Client: Which surface of the target does this nanobody cover? The target is UPF0179 protein HWN65_09980 from a Candidatus Helarchaeota archaeon.

Target sequence: MDRILTLIGVKLAKKNRKFIFSGALPECENCDPSLKSVCLNNLEKGRMYEIIDIRNIIHPCAVHDGGVTVVEVQKAPIKTALDARKVYEGTTISFQYLDCDETSCKNYIFCKPKGIKENVKYKITQIFGNLPHICEKGKRLKLVELKG

Starting nanobody: DVQLVESGGGLVNPGGSLRLSCAASGRISSTYTMGWFRQAPGKEREFVVAIGGRYIFPDAVSLEGRFTISRDNAKNTVYLQINSLRPEDTAVYYCASGPPGRLKNPYSSSSYAYWGQGTLVTVSS

Modelled complex:
Amino acid sequence: MDRILTLIGVKLAKKNRKFIFSGALPECENCDPSLKSVCLNNLEKGRMYEIIDIRNIIHPCAVHDGGVTVVEVQKAPIKTALDARKVYEGTTISFQYLDCDETSCKNYIFCKPKGIKENVKYKITQIFGNLPHICEKGKRLKLVELKG
Amino acid sequence: DVQLVESGGGLVNPGGSLRLSCAASGRISSTYTMGWFRQAPGKEREFVVAIGGRYIFPDAVSLEGRFTISRDNAKNTVYLQINSLRPEDTAVYYCASGPPGRLKNPYSSSSYAYWGQGTLVTVSS
């Protein structure tokens, strides 16, 4: 399990909290270079992370009230629907969203997962089986866990 | 001074989706926290999702990732995409903006200085 050090606002630091990194802000431009590097360079924009530990080392920040604290995060495992014909545990895939635009679908959160990137390689670490609801488009799908 | 106007609410069937819009009439910097809250009849206003600072602040556990915030700075507009709607999502949805300055607590309604009038979402049972 890869643990990543970063800085997060003190009021946001809670074990098991998930967040999506949305990138630097203009206020970060003049930040101490060593703090800026830890805060920004270890995370990928658009990817979901989970806080796994808090080190209680606090630094000032122009963005976050009360400052930022050092945390350990991991890339959040992502549950997603994949074409059943492509699902084998332990294999690596290049992620592509399913060709479906049904925003009202009860499986939407699995077919359009957040915090994942297209054209990036992910390992299938678990196969959960069928989706909780029937696919109204007739697609043959399996619910899996991806780790990248 | 910021004025916020929500739109996009309405009556929908269970399992449906809606996209709510929050148009701002004042300048919103990227450091402002913009949040969505909702209030069901007879209940306290509750946090849905926020964007501000370097992060999106989801409440994915209780809302199962069905609510997505996005921001279009060119249009000075914040959106809430609601998917897989359920009868318990019936509520007035409010857009809120924090004050200028440092981010306080994006999860608390008391941290937000500007509020829209709300837009009603009704999910039929």

Consultant: It covers the target's strand from Arg17 to Phe21, the loop after it, helical Leu12 and the loop around His64, reaching as far as Lys114. Numbering runs sequentially along each chain. All structures and binding changes here are computed, not measured.

Client: In the binder's CDR2, Tyr55 packs against the target's Ile8, Phe19, Phe21 and His64 and hydrogen-bonds to Leu7 and Ser22. Ile56 pairs backbones with target Ile20. Should Y55K+I56V bind worse than the start?

Consultant: Yes, it is predicted to be far worse, with no reliable pose. Lysine probably suits that greasy pocket poorly, though two mutations share the blame.

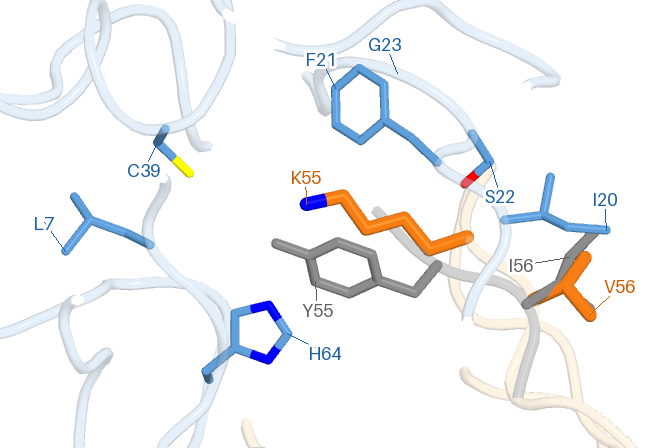
Y55K+I56V overlaid on the earlier pose near target Leu7, Ile20 and Phe21, with old side chains gray, new ones orange and target residues blue. Only one of the repeated predictions is pictured each time, with dashes for its possible hydrogen bonds; some don't hold up in repeat predictions, and the text doesn't count them.

Client: Thr31 in CDR1 rests against target Glu27. Is T31G+Y55G tighter or looser?

Consultant: Much looser in the prediction, with no dependable placement. Both side chains disappear, so this mutant cannot apportion the loss.

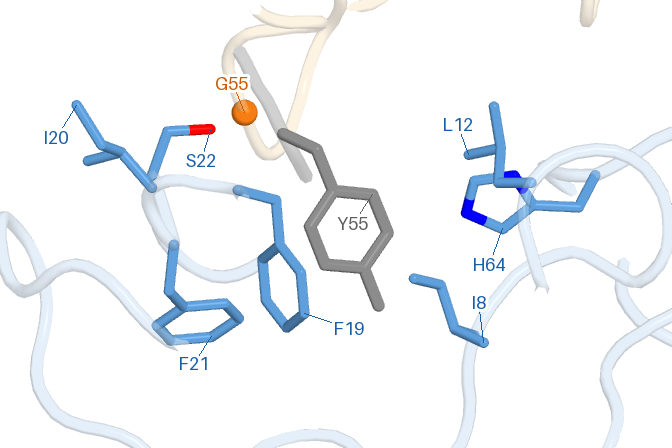
Y55G overlaid on the earlier pose, near target Ile8, Phe19 and Phe21.

Client: What is the effect of Y55G alone?

Consultant: Strongly negative, as modelled, again without a credible pose. Removing the tyrosine is enough, presumably because it empties the pocket.

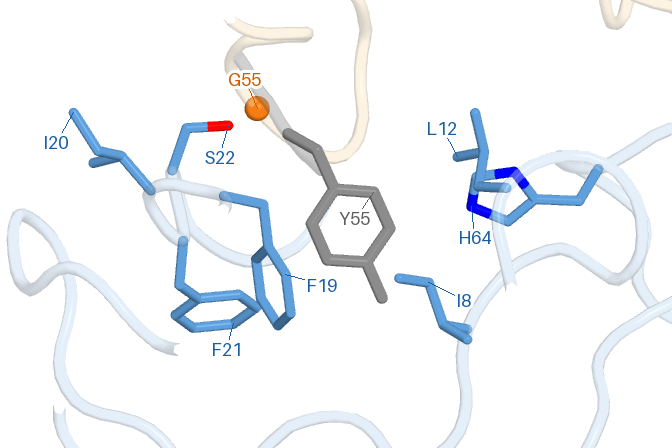
Y55G overlaid on the earlier pose, beside target Phe19, Phe21 and His64.

Client: Binder Phe57 contacts target Leu12, and Tyr107 in CDR3 lies against target Arg17. Can F57L+Y107K be regarded as beneficial?

Consultant: No, it is predicted to be very detrimental, and its position is uncertain. Lysine may repel Arg17, while leucine offers less packing surface.

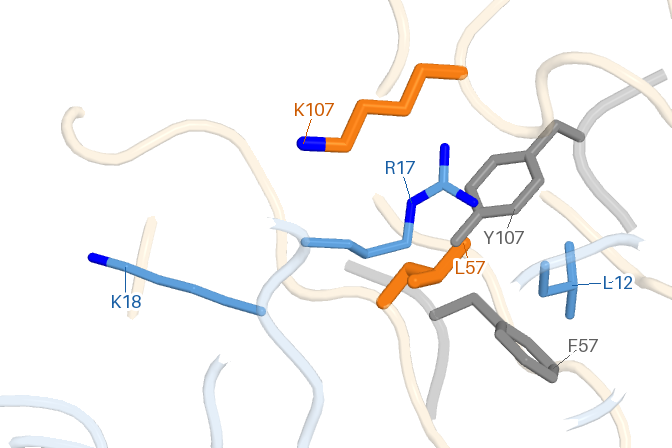
F57L+Y107K with target Leu12, Arg17 and Lys18.

Client: Binder Arg102 leans on target Asp65. What is F57P+R102S likely to do?

Consultant: Likely diminish binding sharply, with no convincing pose. It removes both a ring beside Leu12 and a positive charge beside Asp65, and either could matter.

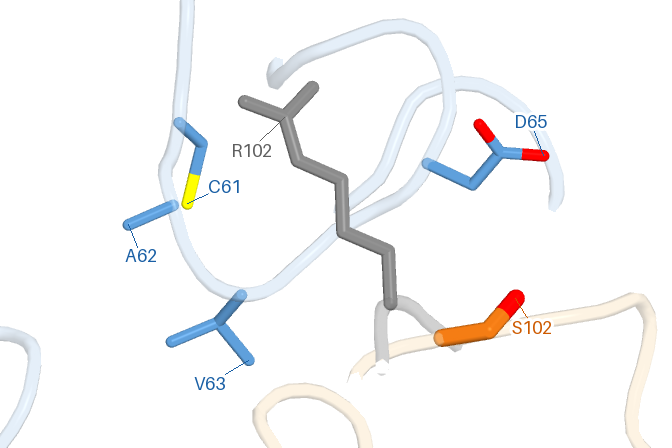
R102S overlaid on the earlier pose, near target Val63 and Asp65.

Client: Binder Ser30 grazes target Leu25 and Pro26. Should S30F+Y55T, which also replaces the pocket tyrosine, bind worse?

Consultant: Yes, worse by prediction, and the pose is unresolved. Threonine is probably too short for the pocket, but Phe30's contribution is unknown.

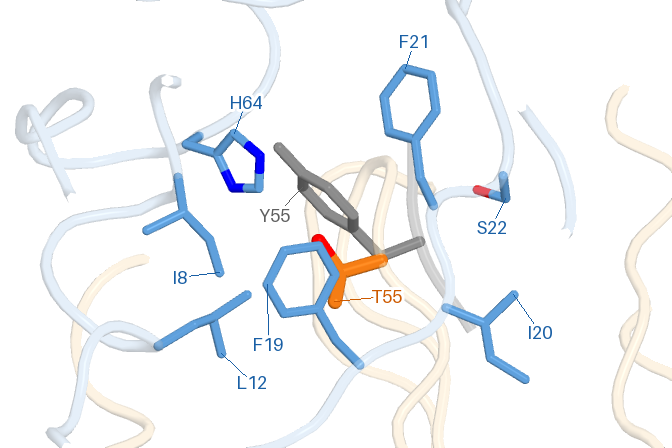
Y55T with target Ile8, Phe19, Phe21 and His64.

Client: Is F57L alone, beside target Leu12, tighter or looser?

Consultant: Predicted looser, without a trustworthy pose. Hydrophobicity alone seems insufficient, and the broad ring may be needed. The larger loss with F57L+Y107K suggests that the lysine added its own cost.

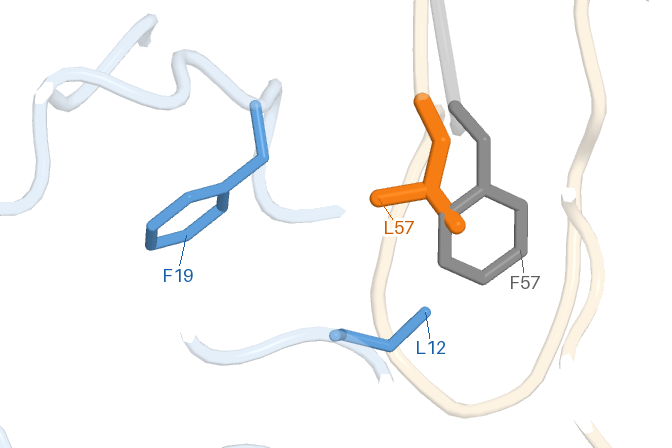
F57L beside target Leu12 and Phe19.

Client: Binder Gly53 skims target Ser22, Leu25 and Val63, and Leu103 just reaches target Asp65. What is the effect of G53D+L103F?

Consultant: Negative, as computed, with no settled pose. Aspartate may be awkward among nonpolar neighbours, or phenylalanine too bulky; the two are not separated.

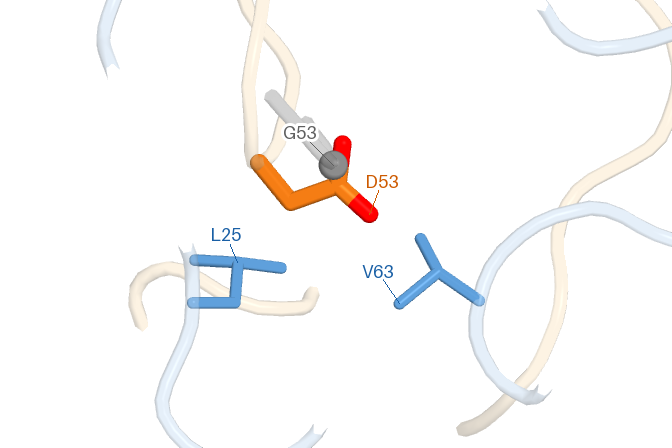
G53D near target Leu25 and Val63.

Client: Binder Arg54 packs against target Phe21 and Gly23 through Leu25, and hydrogen-bonds to Ser22 and His64. Asn105 has no lasting contact. Can R54G+N105D be regarded as beneficial?

Consultant: Yes, the predicted gain is large, and this becomes the working design. Gly54 keeps only the backbone pairing with Ser22, and Tyr55 loses its own bond to that serine. Asp105 forms a salt bridge with target Arg17. That bridge may drive the gain, or glycine may let CDR2 settle better, but neither mutation appears alone.

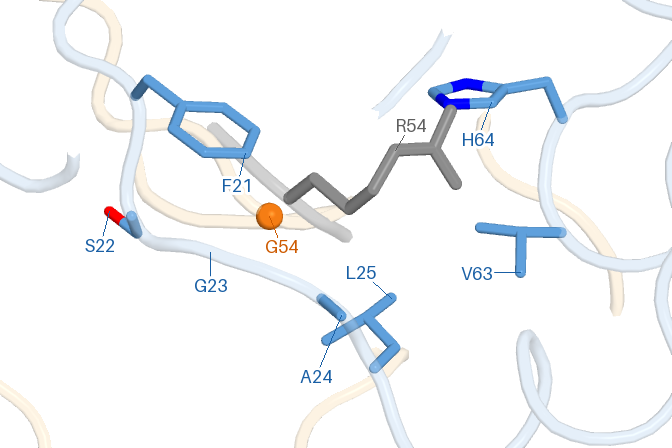
R54G beside target Phe21 through Leu25 and His64.

Client: Binder Pro100 makes no steady contact with the target. What is P100E likely to do?

Consultant: Likely nothing, so it is not kept. Glu100 finds no partner either, which may explain why. Elsewhere, binder Leu103 gains packing on target His64, while binder Phe67 loses a backbone hydrogen bond to target Lys114.

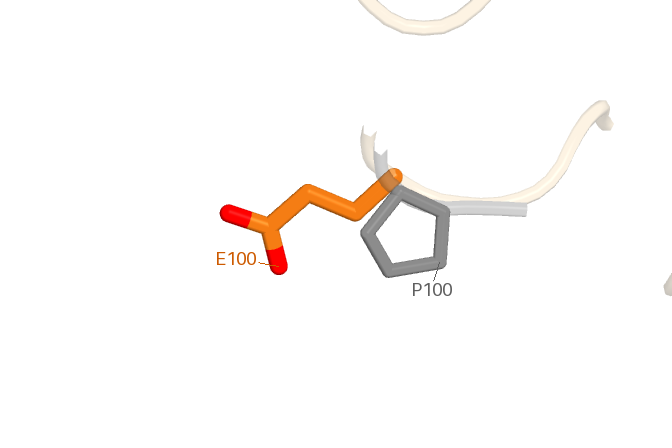
P100E, with no target residue close enough to draw.

Client: Binder Pro58 lightly touches target Lys18, Phe19, Ile20 and Met48. Should P58E bind worse than the working design?

Consultant: Yes, far worse in the model, although Glu58 forms a salt bridge with target Lys114. The contacts do not explain the loss; perhaps proline holds CDR2 in shape.

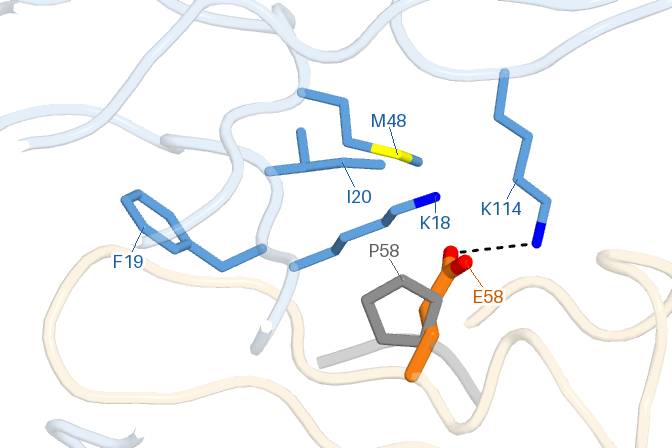
P58E among target Lys18, Ile20, Met48 and Lys114.

Client: Binder Lys104 brushes target Leu12 and Asp65. Is K104R tighter or looser?

Consultant: Neither; predicted affinity is about the same, and lysine stays. Arginine keeps the charge and the same light contacts, so the two seem interchangeable.

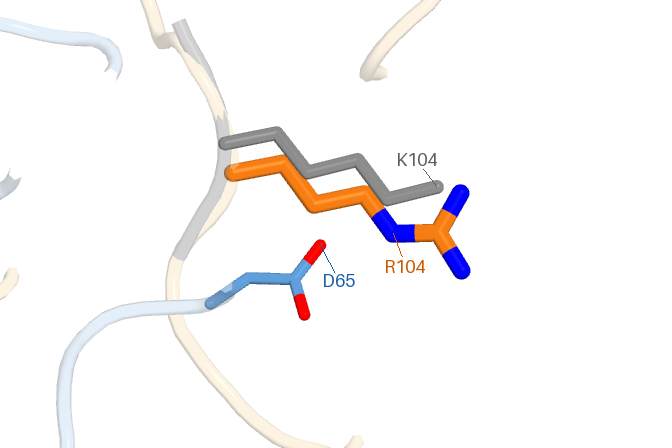
K104R near target Asp65.

Client: In the working design, Tyr55 still occupies its pocket and also packs against target Leu12. What is the effect of Y55G now?

Consultant: Strongly negative by prediction, with no reliable pose. The improved design apparently still depends on this anchor.

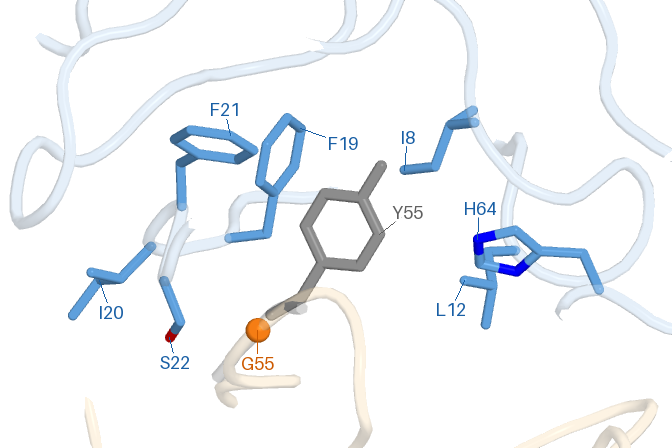
Y55G overlaid on the earlier pose, near target Leu12, Phe19 and Phe21.

Client: Can Y107D, replacing the ring against target Arg17, be regarded as beneficial?

Consultant: Yes, it is predicted to help, and it joins the working design. Asp107 forms a salt bridge with Arg17, alongside Asp105. Binder Leu103 gains packing on target His64, while binder Thr68 loses its hydrogen bond to target Lys114. Opposite charge probably suits Arg17 better than a ring does, which also fits the poor showing of the Lys107 mutant.

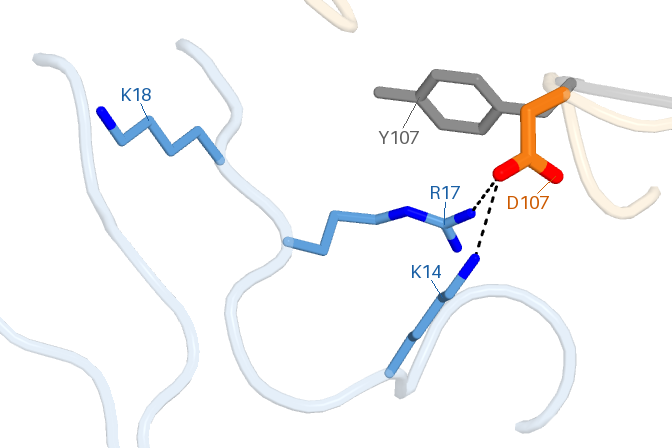
Y107D near target Lys14, Arg17 and Lys18.

Client: Binder Pro58 now packs against target Lys18. What is P58E likely to do here?

Consultant: Likely diminish binding, so proline stays. Glu58 only grazes target Lys18, Met48 and Lys114, and binder Leu103 loses its packing on target His64. Glutamate fares worse with or without a salt bridge, consistent with proline shaping the loop.

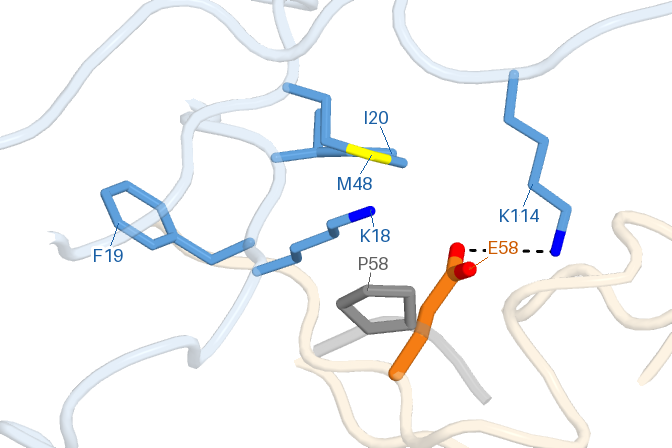
P58E near target Lys18, Met48 and Lys114.

Client: Which design is best overall?

Consultant: The one carrying R54G+N105D+Y107D. It is predicted to bind far better than the start, with moderate confidence in the modelled interface.

Final nanobody: DVQLVESGGGLVNPGGSLRLSCAASGRISSTYTMGWFRQAPGKEREFVVAIGGGYIFPDAVSLEGRFTISRDNAKNTVYLQINSLRPEDTAVYYCASGPPGRLKDPDSSSSYAYWGQGTLVTVSS

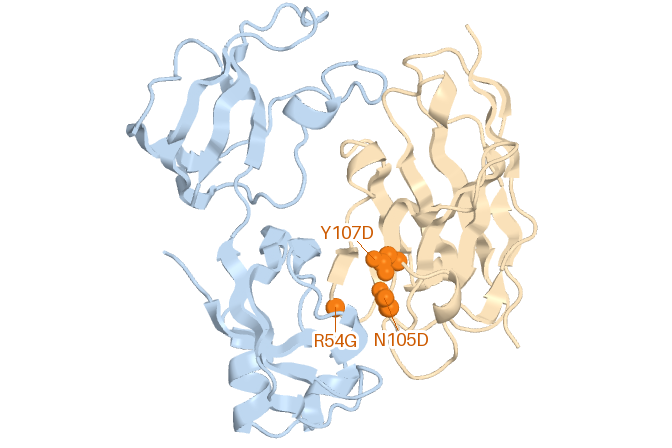
The final complex, with the target pale blue, the binder pale orange and side chains that differ from the start as orange spheres.

Client: So what does this target want from a binder?

Consultant: The predictions favor an aromatic anchor with acidic residues nearby. Binder Tyr55 fills the pocket of target Ile8, Leu12, Phe19, Phe21 and His64, and hydrogen-bonds to the backbone of Leu7. On either side, binder Gly54 and Ile56 pair backbones with target Ser22 and Ile20, and position 54 needs no large side chain for that. Keep the binder's Phe57 against target Leu12, Arg17 and Phe19, and its Pro58 against target Lys18.

In CDR3, the predictions favor aspartates at 105 and 107 facing target Arg17, though only the gain at 107 is isolated. Position 104 accepts lysine or arginine, and 100 tolerates glutamate. They disfavor losing the ring at 55 or 57, glutamate at 58 and probably a positive charge facing Arg17. A new salt bridge does not guarantee better predicted binding, since the residue it replaces may matter more.